Antibody Fv variants against the YlxP-like protein

Target, the YlxP-like protein: MSIGSLIIEAMIYNAQSLKQKRSVTKSVAARLKQRLNVSIAEINHQDVWQRTEWAIVSVSAEKKQAEKELQKAISILETYNDLEITNITWEWL

Starting Fv, numbered sequentially along each chain: VH: QITLKESGPTLVKPTQTLTLTCTVSYFSLTNYGINWIRQPPGKALEWLGVIWPDGSTAYNAAFMSRLTITKDNSKNQVVLTMNNMDPVDTATYYCARSSPYLNRHRFPLWGQGTLVTVSS VL: DIQMTQSPSSLSASVGDRVTITCKASQDIDDYLAWYQQKPGKAPKLLIYDGDLQYTGVPDRFSGSGYGTDFTFTISSLQPEDIATYFCQQYYSTPPTFGQGTKLEIK

The predicted pose of the binder on its target:
Amino acid sequence: MSIGSLIIEAMIYNAQSLKQKRSVTKSVAARLKQRLNVSIAEINHQDVWQRTEWAIVSVSAEKKQAEKELQKAISILETYNDLEITNITWEWL
Amino acid sequence: QITLKESGPTLVKPTQTLTLTCTVSYFSLTNYGINWIRQPPGKALEWLGVIWPDGSTAYNAAFMSRLTITKDNSKNQVVLTMNNMDPVDTATYYCARSSPYLNRHRFPLWGQGTLVTVSS
Amino acid sequence: DIQMTQSPSSLSASVGDRVTITCKASQDIDDYLAWYQQKPGKAPKLLIYDGDLQYTGVPDRFSGSGYGTDFTFTISSLQPEDIATYFCQQYYSTPPTFGQGTKLEIK
């Protein structure tokens, strides 16, 4: 059993309100939950328009399967042109 | 809007060196890789190489003896230099963005391309 | 280098038809495969990546499937604006390589 997590910092360059930021972060969360078996939460910058930090977690019987799921999460984030990932930290429990 | 735009000469004589510039807007070259990809008329796309945020490069082995990719982060420019041009090098040349985090060469964002003709 | 073989090379279909294009890799590429649309005189547009994931803003009628060596691209209901050349691209290993394309026309 492996539990993997990503801590992802990102910028949302065109957000001019919390509402505009939330539109992006809700779309990301919905798409990750639709396509992948992961849990996602915003863990920092909740009140900042142009920044976010997510924790994304996957569990599997084998490390390579959890790792692949988390790699797909990164791939989905990279389809958002107004979202720029600035840091990724991997952790395994 | 995020953009990439290729510029440079459209006609080059055989044996000359081609220099193309990719100018990017609304994102930083410190966070993304820039690839050069060409398409000969009526043929498949061919990947030429990439320059990554840290300045490291990778080239297609078929072209690597003739290619150099450089960048200037402060000018938002990536430069392709290709020596000893031949008529078979006639193609539309594109620059395209890729992300460094997964080391995967897939291309969601492309420039409009520039046709380079190599003839006497 | 990994060779990408597309089939068919050209295809003619009617508006509303289901269209299927296949791509075969010369070796196992996991799901590291993208599908592009290219209209004449234009840059390619990424539609599908990682075998079956839609890029954001791509209409739902475009889909992909497959794993390993055999991949399929589907347009569930062809629209007039879908006239283009479609091609696959692997990114399992360097250099990334592209299929020759399938030219799609409307009857």
């Amino acid at each position: 059993m492996s539990i993997g997590s990503l801590i992802i910092e990102a910028m949302i360059y065109n957000a001019q309100s919390l509402k505009q930021k939330r539109s992006v972060t809700k779309s990301v969360a919905a798409r990750l939950k639709q396509r992948l078996n992961v849990s996602i939460a915003e863990i920092n910058h909740q009140d900042v328009w142009q920044r976010t930090e997510w924790a994304i977690v996957s569990v599997s019987a084998e490390k390579k399967q959890a790792e692949k799921e988390l790699q797909k999460a990164i791939s989905i984030l990279e389809t958002y042109n107004d979202l720029e990932i600035t840091n990724i930290t991997w952790e395994w429990l | 809007q995020i953009t990439l735009k290729e510029s440079g000469p459209t006609l080059v004589k055989p044996t000359q060196t081609l220099t193309l510039t990719c100018t990017v807007s609304y994102f930083s070259l410190t966070n993304y890789g820039i690839n050069w990809i060409r398409q000969p008329p009526g043929k498949a796309l061919e990947w030429l190489g990439v320059i990554w945020p840290d300045g490291s490069t990778a080239y297609n082995a078929a072209f690597m003896s003739r290619l150099t990719i450089t960048k200037d982060n402060s000018k938002n420019q990536v430069v392709l230099t290709m020596n000893n041009m031949d008529p078979v090098d006639t193609a539309t040349y594109y620059c395209a963005r890729s992300s460094p985090y997964l080391n995967r060469h897939r291309f969601p964002l492309w420039g409009q391309g520039t046709l380079v003709t190599v003839s006497s | 280098d990994i060779q990408m073989t597309q089939s068919p090379s050209s295809l003619s279909a009617s508006v509303g038809d289901r269209v299927t294009i296949t791509c075969k890799a010369s070796q196992d590429i996991d799901d590291y495969l993208a599908w592009y649309q290219q209209k004449p005189g234009k840059a390619p547009k990424l539609l599908i990546y990682d075998g079956d994931l839609q890029y954001t803003g791509v209409p739902d009628r475009f889909s992909g499937s497959g794993y390993g060596t055999d991949f399929t691209f589907t347009i569930s209901s062809l629209q007039p604006e879908d006239i283009a050349t479609y091609f696959c691209q692997q990114y399992y290993s360097t250099p990334p390589t592209f299929g020759q394309g399938t030219k799609l026309e409307i009857k």

All structures and binding effects described here are computed by a model, not measured.

1. The first candidate has glutamate in place of heavy Asn31 and asparagine in place of light Asp52. The original residues hydrogen-bond to target Glu84 and, through the binder's backbone, target Arg35, respectively. Carrying both substitutions, the Fv is predicted to bind more weakly than the starting design, which remains the parent, meaning the best design so far. The model cannot place it reliably, and neither substitution can be singled out.

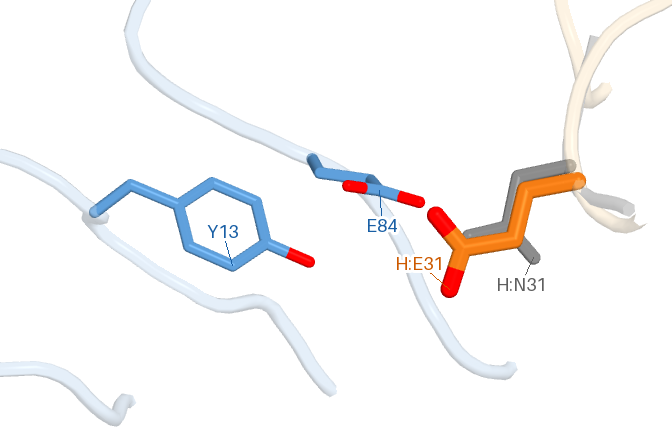
Glutamate (orange) in place of heavy Asn31 (gray), laid onto the parent's pose, with target Tyr13 and Glu84 (blue). Here and below, any dashes link polar atoms that lie close in one sampled model; the text counts only contacts that most of the models share.

2. Lysine goes in place of light Asp31, which forms salt bridges with target Lys68 and Lys72. One would expect this variant to bind more weakly than the parent. No dependable pose emerges, but a positive charge facing two lysines probably turns attraction into repulsion.

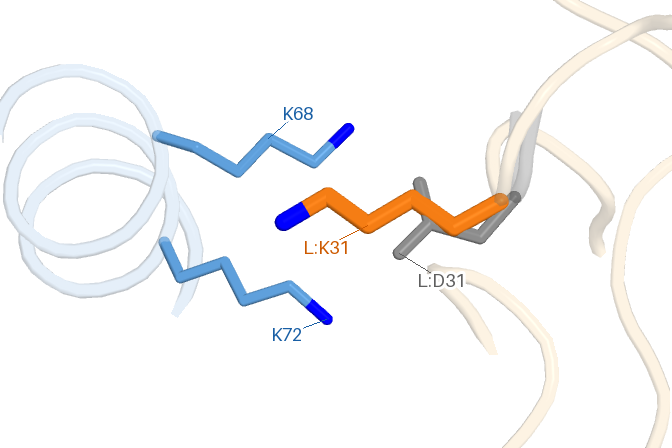
Lysine in place of light Asp31, laid onto the parent's pose, with target Lys68 and Lys72.

3. This candidate has aspartate in place of heavy Asn31, the partner of target Glu84, and phenylalanine in place of light Asp31, the partner of both target lysines. The pair is predicted to impair binding. Its geometry is uncertain, though setting acid against acid and removing salt bridges could each cost something.

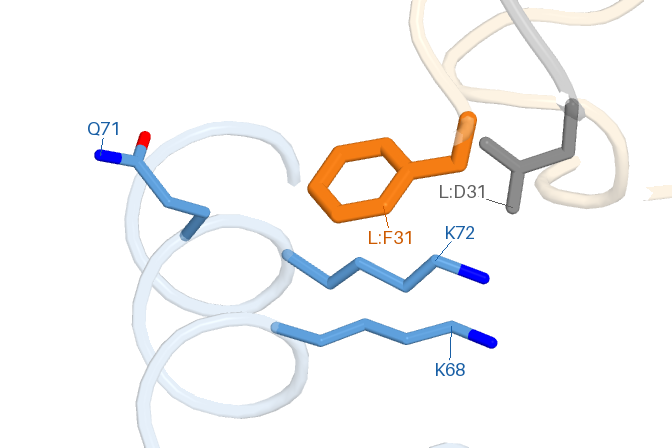
Phenylalanine in place of light Asp31, with target Lys68, Gln71 and Lys72.

4. Glycine goes in place of heavy His105 and tyrosine in place of heavy Leu109, two CDR-H3 residues without steady target contacts. When both are introduced into the parent, modelled binding weakens. No reliable pose is available to explain this; the substitutions may disturb the loop's shape.

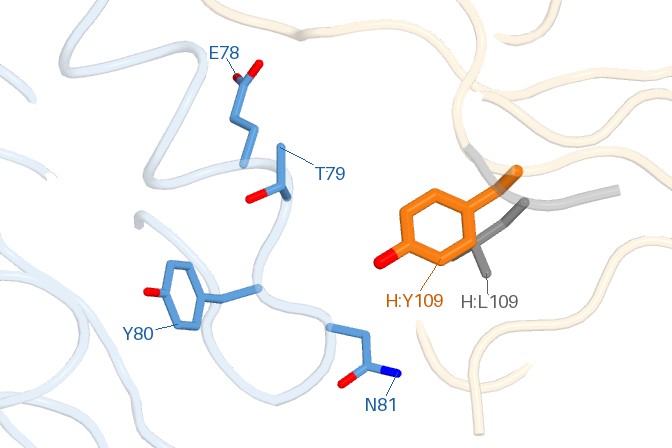
Tyrosine in place of heavy Leu109, with target Glu78, Thr79, Tyr80 and Asn81.

5. Methionine goes in place of heavy Leu102, which lies against target Gln71, Ile74 and Ser75, and glutamine in place of light Tyr55, which rests on target Thr79. Carrying these, the Fv is predicted to bind much like the parent, which is retained. Heavy Met102 keeps only the Gln71 contact, while light Gln55 still meets Thr79. Both substitutions may be tolerated, or their effects may cancel.

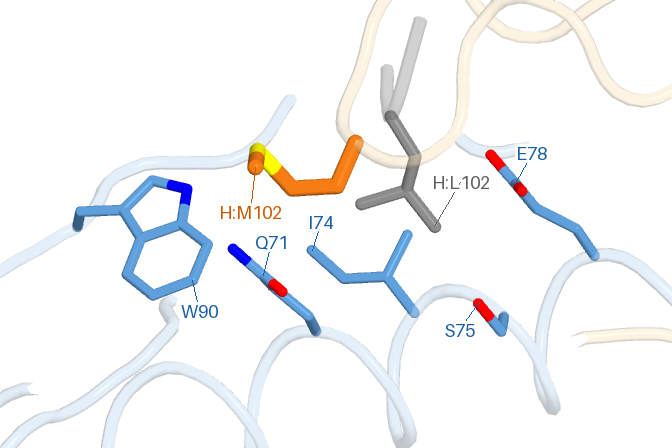
Methionine in place of heavy Leu102, with target Gln71, Ile74 and Ser75.

6. Tryptophan in place of heavy Tyr101 accompanies glutamine in place of light Tyr55. The heavy tyrosine touches target Ile85 and Ile88, the light one target Thr79. One would expect this variant to bind more tightly, and it becomes the parent. Heavy Trp101 covers the target strand from Ile85 to Ile88 and hydrogen-bonds to the Ile85 backbone. Light Gln55 bonds to the backbone of target Thr79, and light Leu53 gains contact with target Ile76. The broad indole and its NH donor plausibly suit an exposed strand, though this comparison does not separate the two substitutions.

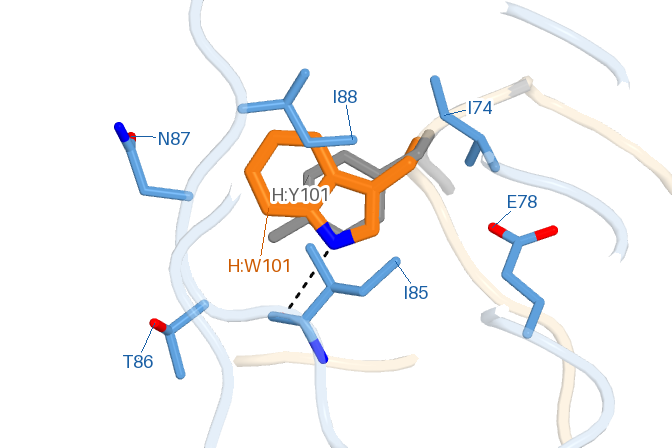
Tryptophan in place of heavy Tyr101, with target Ile85, Thr86, Asn87 and Ile88.

7. Tyrosine goes in place of heavy Trp101, on the target strand, and arginine in place of light Gln54, whose backbone bonds to target Arg31. Together they sharply impair predicted binding. Heavy Tyr101 meets target Ile85 and Ile88 and bonds to the Thr86 backbone, light Arg54 keeps the backbone bond, and heavy Arg106 loses its salt bridge to target Glu78. Reduced strand coverage or added positive charge near target Arg31 could be responsible.

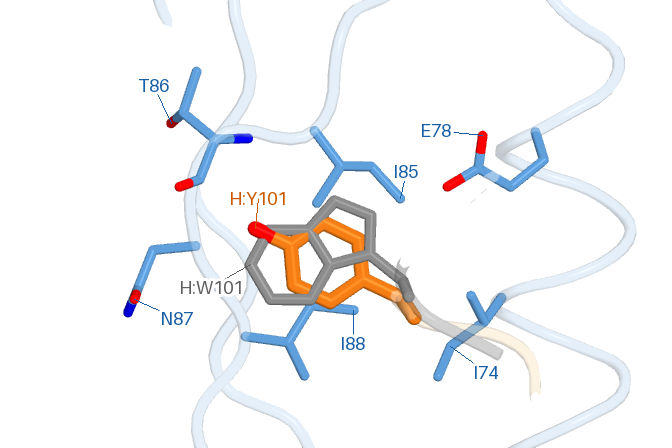
Tyrosine in place of heavy Trp101, with target Ile85, Thr86, Asn87 and Ile88.

8. Arginine goes in place of heavy Leu102, which sits on the target helix at Gln71, Ile74 and Ser75. When it is introduced, computed binding weakens. Heavy Arg102 adds a hydrogen bond to Ser75 but leaves Gln71, and the salt bridge from heavy Arg106 to target Glu78 disappears. This spot seems to prefer an uncharged, hydrophobic side chain, consistent with the methionine candidate.

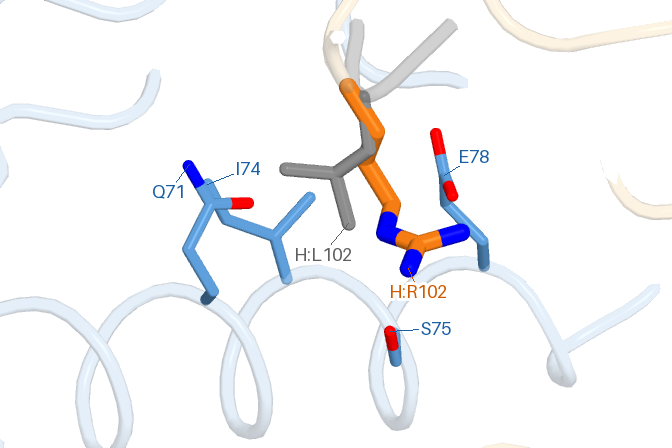
Arginine in place of heavy Leu102, with target Gln71, Ile74, Ser75 and Glu78.

9. Lysine goes in place of heavy Arg97, which only grazes target Asn81, and phenylalanine in place of heavy Trp101, which covers the target strand. Carrying both, the Fv is predicted to be a far weaker binder than the parent. Its placement is unresolved. Phenylalanine cannot donate the indole's hydrogen bond, but the lysine may also contribute.

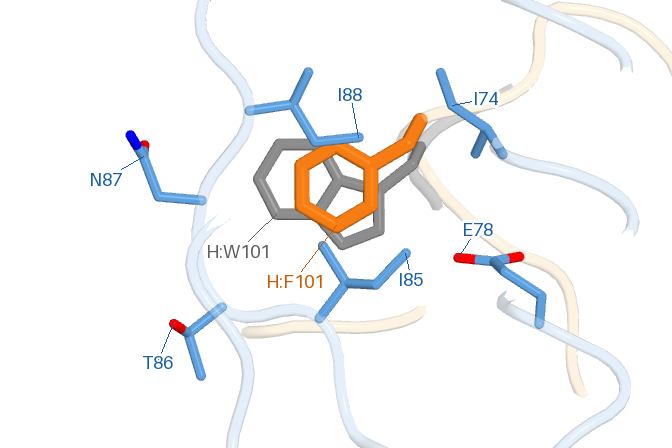
Phenylalanine in place of heavy Trp101, with target Ile85, Thr86, Asn87 and Ile88.

10. Histidine goes in place of light Leu53, which nestles against target Arg35 and Ile76. One would expect weaker binding than the parent's. Light His53 keeps both contacts and adds a hydrogen bond to Arg35, yet contacts with target Lys68, Gln71 and Glu78 are lost elsewhere. The polar ring may shift how the Fv sits, outweighing its local gain.

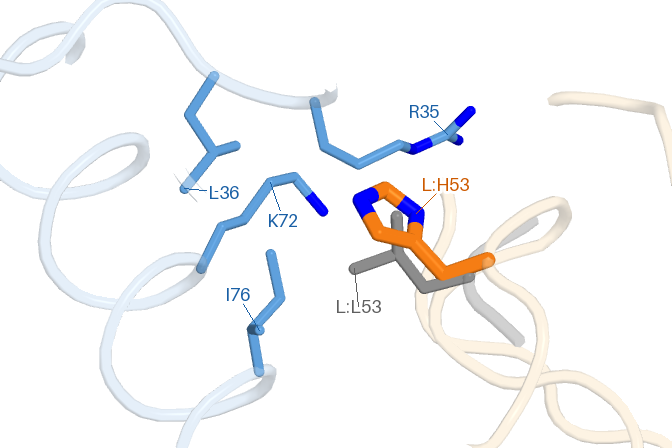
Histidine in place of light Leu53, with target Arg35, Leu36, Lys72 and Ile76.

11. This candidate has tyrosine in place of heavy Ser99, which hydrogen-bonds to target Glu78, and glutamate in place of light Leu53, beside target Arg35 and Ile76. The combination greatly impairs modelled binding. With no trustworthy pose, crowding by the tyrosine and charge against a hydrophobic surface remain only possible causes.

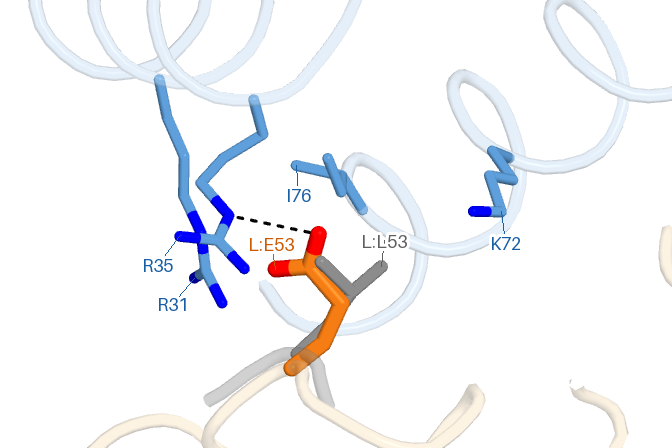
Glutamate in place of light Leu53, with target Arg31, Arg35, Lys72 and Ile76.

12. Arginine goes in place of light Gln55, which touches target Thr79 and bonds to its backbone. When it is introduced, predicted binding improves, and this candidate becomes the parent. Light Arg55 keeps that hydrogen bond and adds one to target Asn81, while light Asp50 gains a salt bridge to target Lys72. A few other contacts lapse, but the longer donor's reach probably compensates.

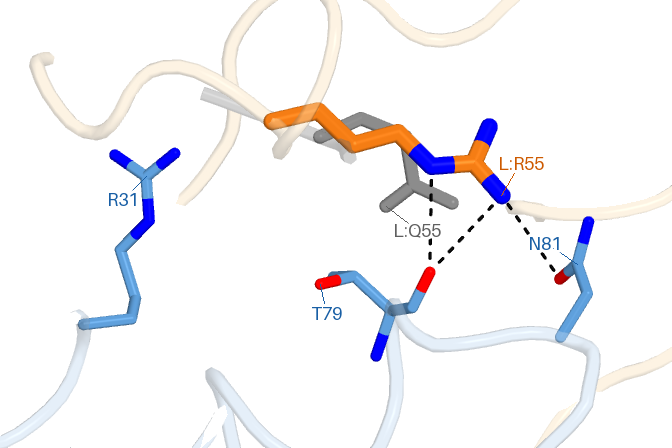
Arginine in place of light Gln55, with target Arg31, Thr79 and Asn81.

13. Serine goes in place of light Arg55, the hydrogen-bond partner of target Thr79 and Asn81. Carrying it, the Fv is expected to bind more weakly than the parent. Light Ser55 merely brushes target Arg31 and Thr79, and is apparently too short to make either bond.

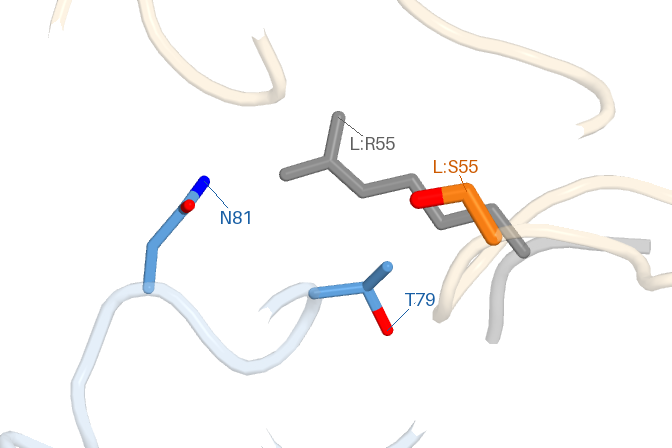
Serine in place of light Arg55, with target Thr79 and Asn81.

14. Histidine goes in place of heavy Trp101, which spans target Ile85 to Ile88. One would expect this variant to bind less tightly than the parent. Heavy His101 leaves the strand to bond with target Gln71, and heavy Leu102 loses its helix contacts. This lone substitution shows that tryptophan matters in the model, probably because its larger ring holds the loop against the strand.

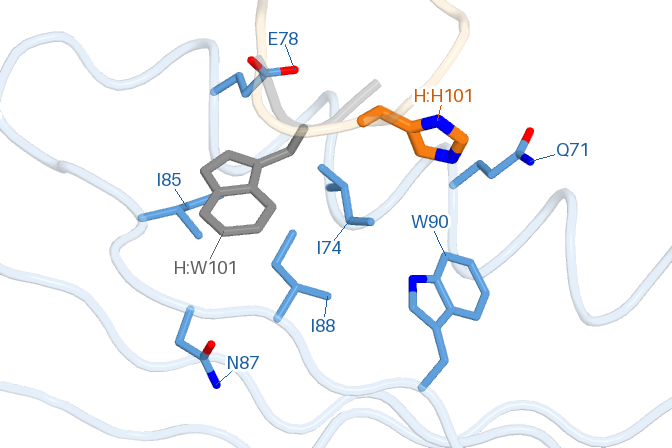
Histidine in place of heavy Trp101, with target Gln71, Ile74, Ile85 and Ile88.

15. Histidines go in place of heavy Asn31 and heavy Ser99, which hydrogen-bond to target Glu84 and Glu78, respectively. The pair impairs computed binding. Heavy His31 preserves its contacts, whereas heavy His99 leans on target Glu78 and Ile85 without the hydrogen bond. That loss is a plausible cause, although neither substitution is tested alone.

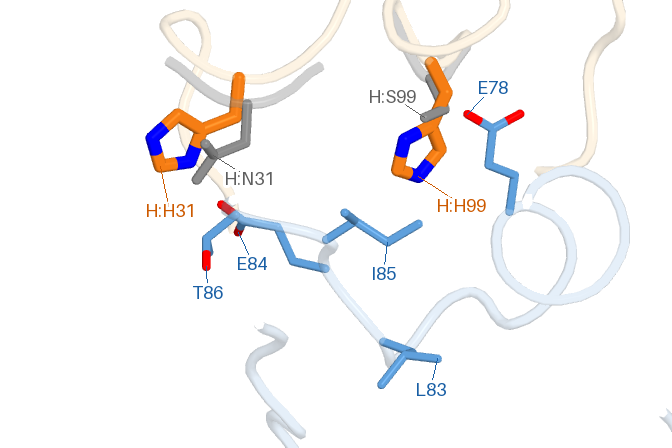
Histidines in place of heavy Asn31 and Ser99, with target Glu78, Glu84 and Ile85.

16. Leucine goes in place of heavy Arg97, which in this parent bonds to the backbone of target Asn81. When it is introduced, predicted binding improves, making this candidate the parent. Heavy Leu97 has no steady target contact, while heavy Asn31 gains a bond to the backbone of target Thr86. The contacts do not readily explain the gain; an indirect effect on the base of CDR-H3 is possible.

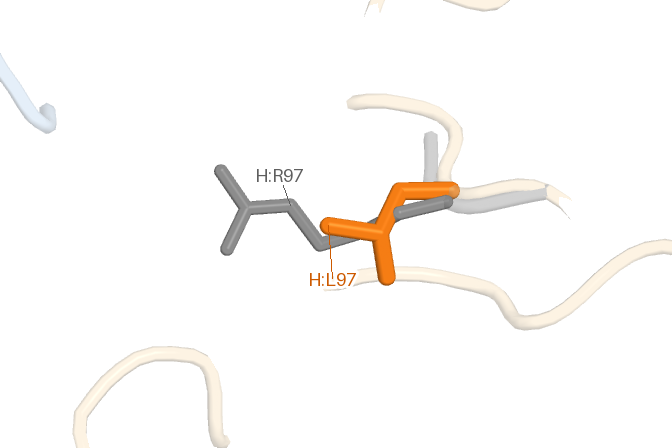
Leucine in place of heavy Arg97, with the earlier binder laid onto the new pose and no target residue near enough to draw.

17. Tyrosine goes in place of light Asp50, which forms a salt bridge with target Lys72 and a hydrogen bond with target Ser75. Threonine also goes in place of light Gln54, which skims target Arg31 and Thr79. Carrying both, the Fv is predicted to bind far more weakly than the parent. Light Tyr50 rests on target Lys68 and Lys72 without either polar interaction, light Thr54 bonds to target Arg31 and Arg35, and heavy Trp101 loses its hydrogen bond to the strand. Removing the acid is a likely cause, but is not isolated.

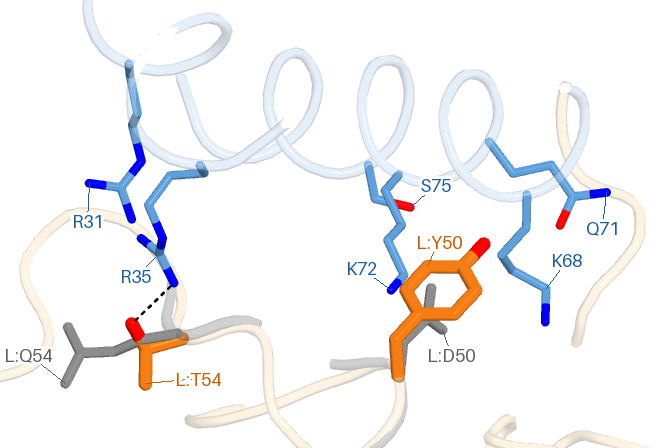
Tyrosine in place of light Asp50 and threonine in place of light Gln54, with the parent laid onto the new pose and target Arg31, Arg35, Lys68, Lys72 and Ser75.

The best design overall is candidate 16, predicted to bind far better than the start, with a confidently modelled interface. It carries leucine in place of heavy Arg97, tryptophan in place of heavy Tyr101 and arginine in place of light Tyr55.

Final Fv: VH: QITLKESGPTLVKPTQTLTLTCTVSYFSLTNYGINWIRQPPGKALEWLGVIWPDGSTAYNAAFMSRLTITKDNSKNQVVLTMNNMDPVDTATYYCALSSPWLNRHRFPLWGQGTLVTVSS VL: DIQMTQSPSSLSASVGDRVTITCKASQDIDDYLAWYQQKPGKAPKLLIYDGDLQRTGVPDRFSGSGYGTDFTFTISSLQPEDIATYFCQQYYSTPPTFGQGTKLEIK

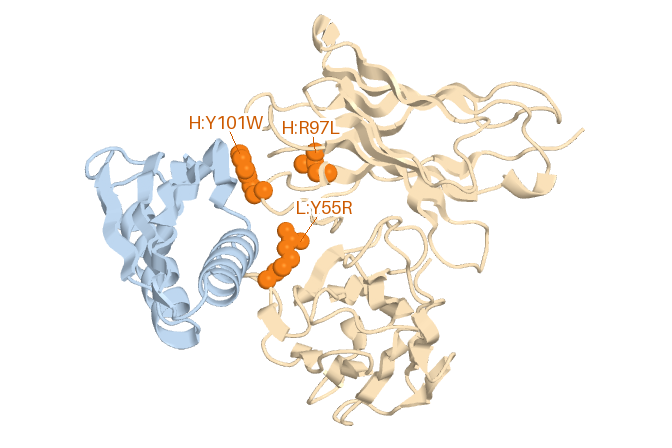
The final complex, with the target pale blue, the binder pale orange and side chains that differ from the start as orange spheres.

Against this target, the predictions favor tryptophan at heavy 101, covering the target's Ile85 to Ile88 strand and bonding to its backbone. They favor hydrophobic side chains at heavy 102 and light 53, against target Ile74 and Ile76, and a long donor such as arginine at light 55 to reach target Asn81. Leucine is preferred to arginine at heavy 97 despite making no steady contact.

Complementary charges surround these positions: light Asp31 and Asp50 face target Lys72, light Asp52 pairs with target Arg35, and heavy Arg106 with target Glu78. A small donor at heavy 99 also appears to suit Glu78, though the evidence there and at light 50 comes only from paired substitutions. The predictions argue against positive charge at light 31 or heavy 102, smaller rings at heavy 101, polar residues at light 53 and a short side chain at light 55.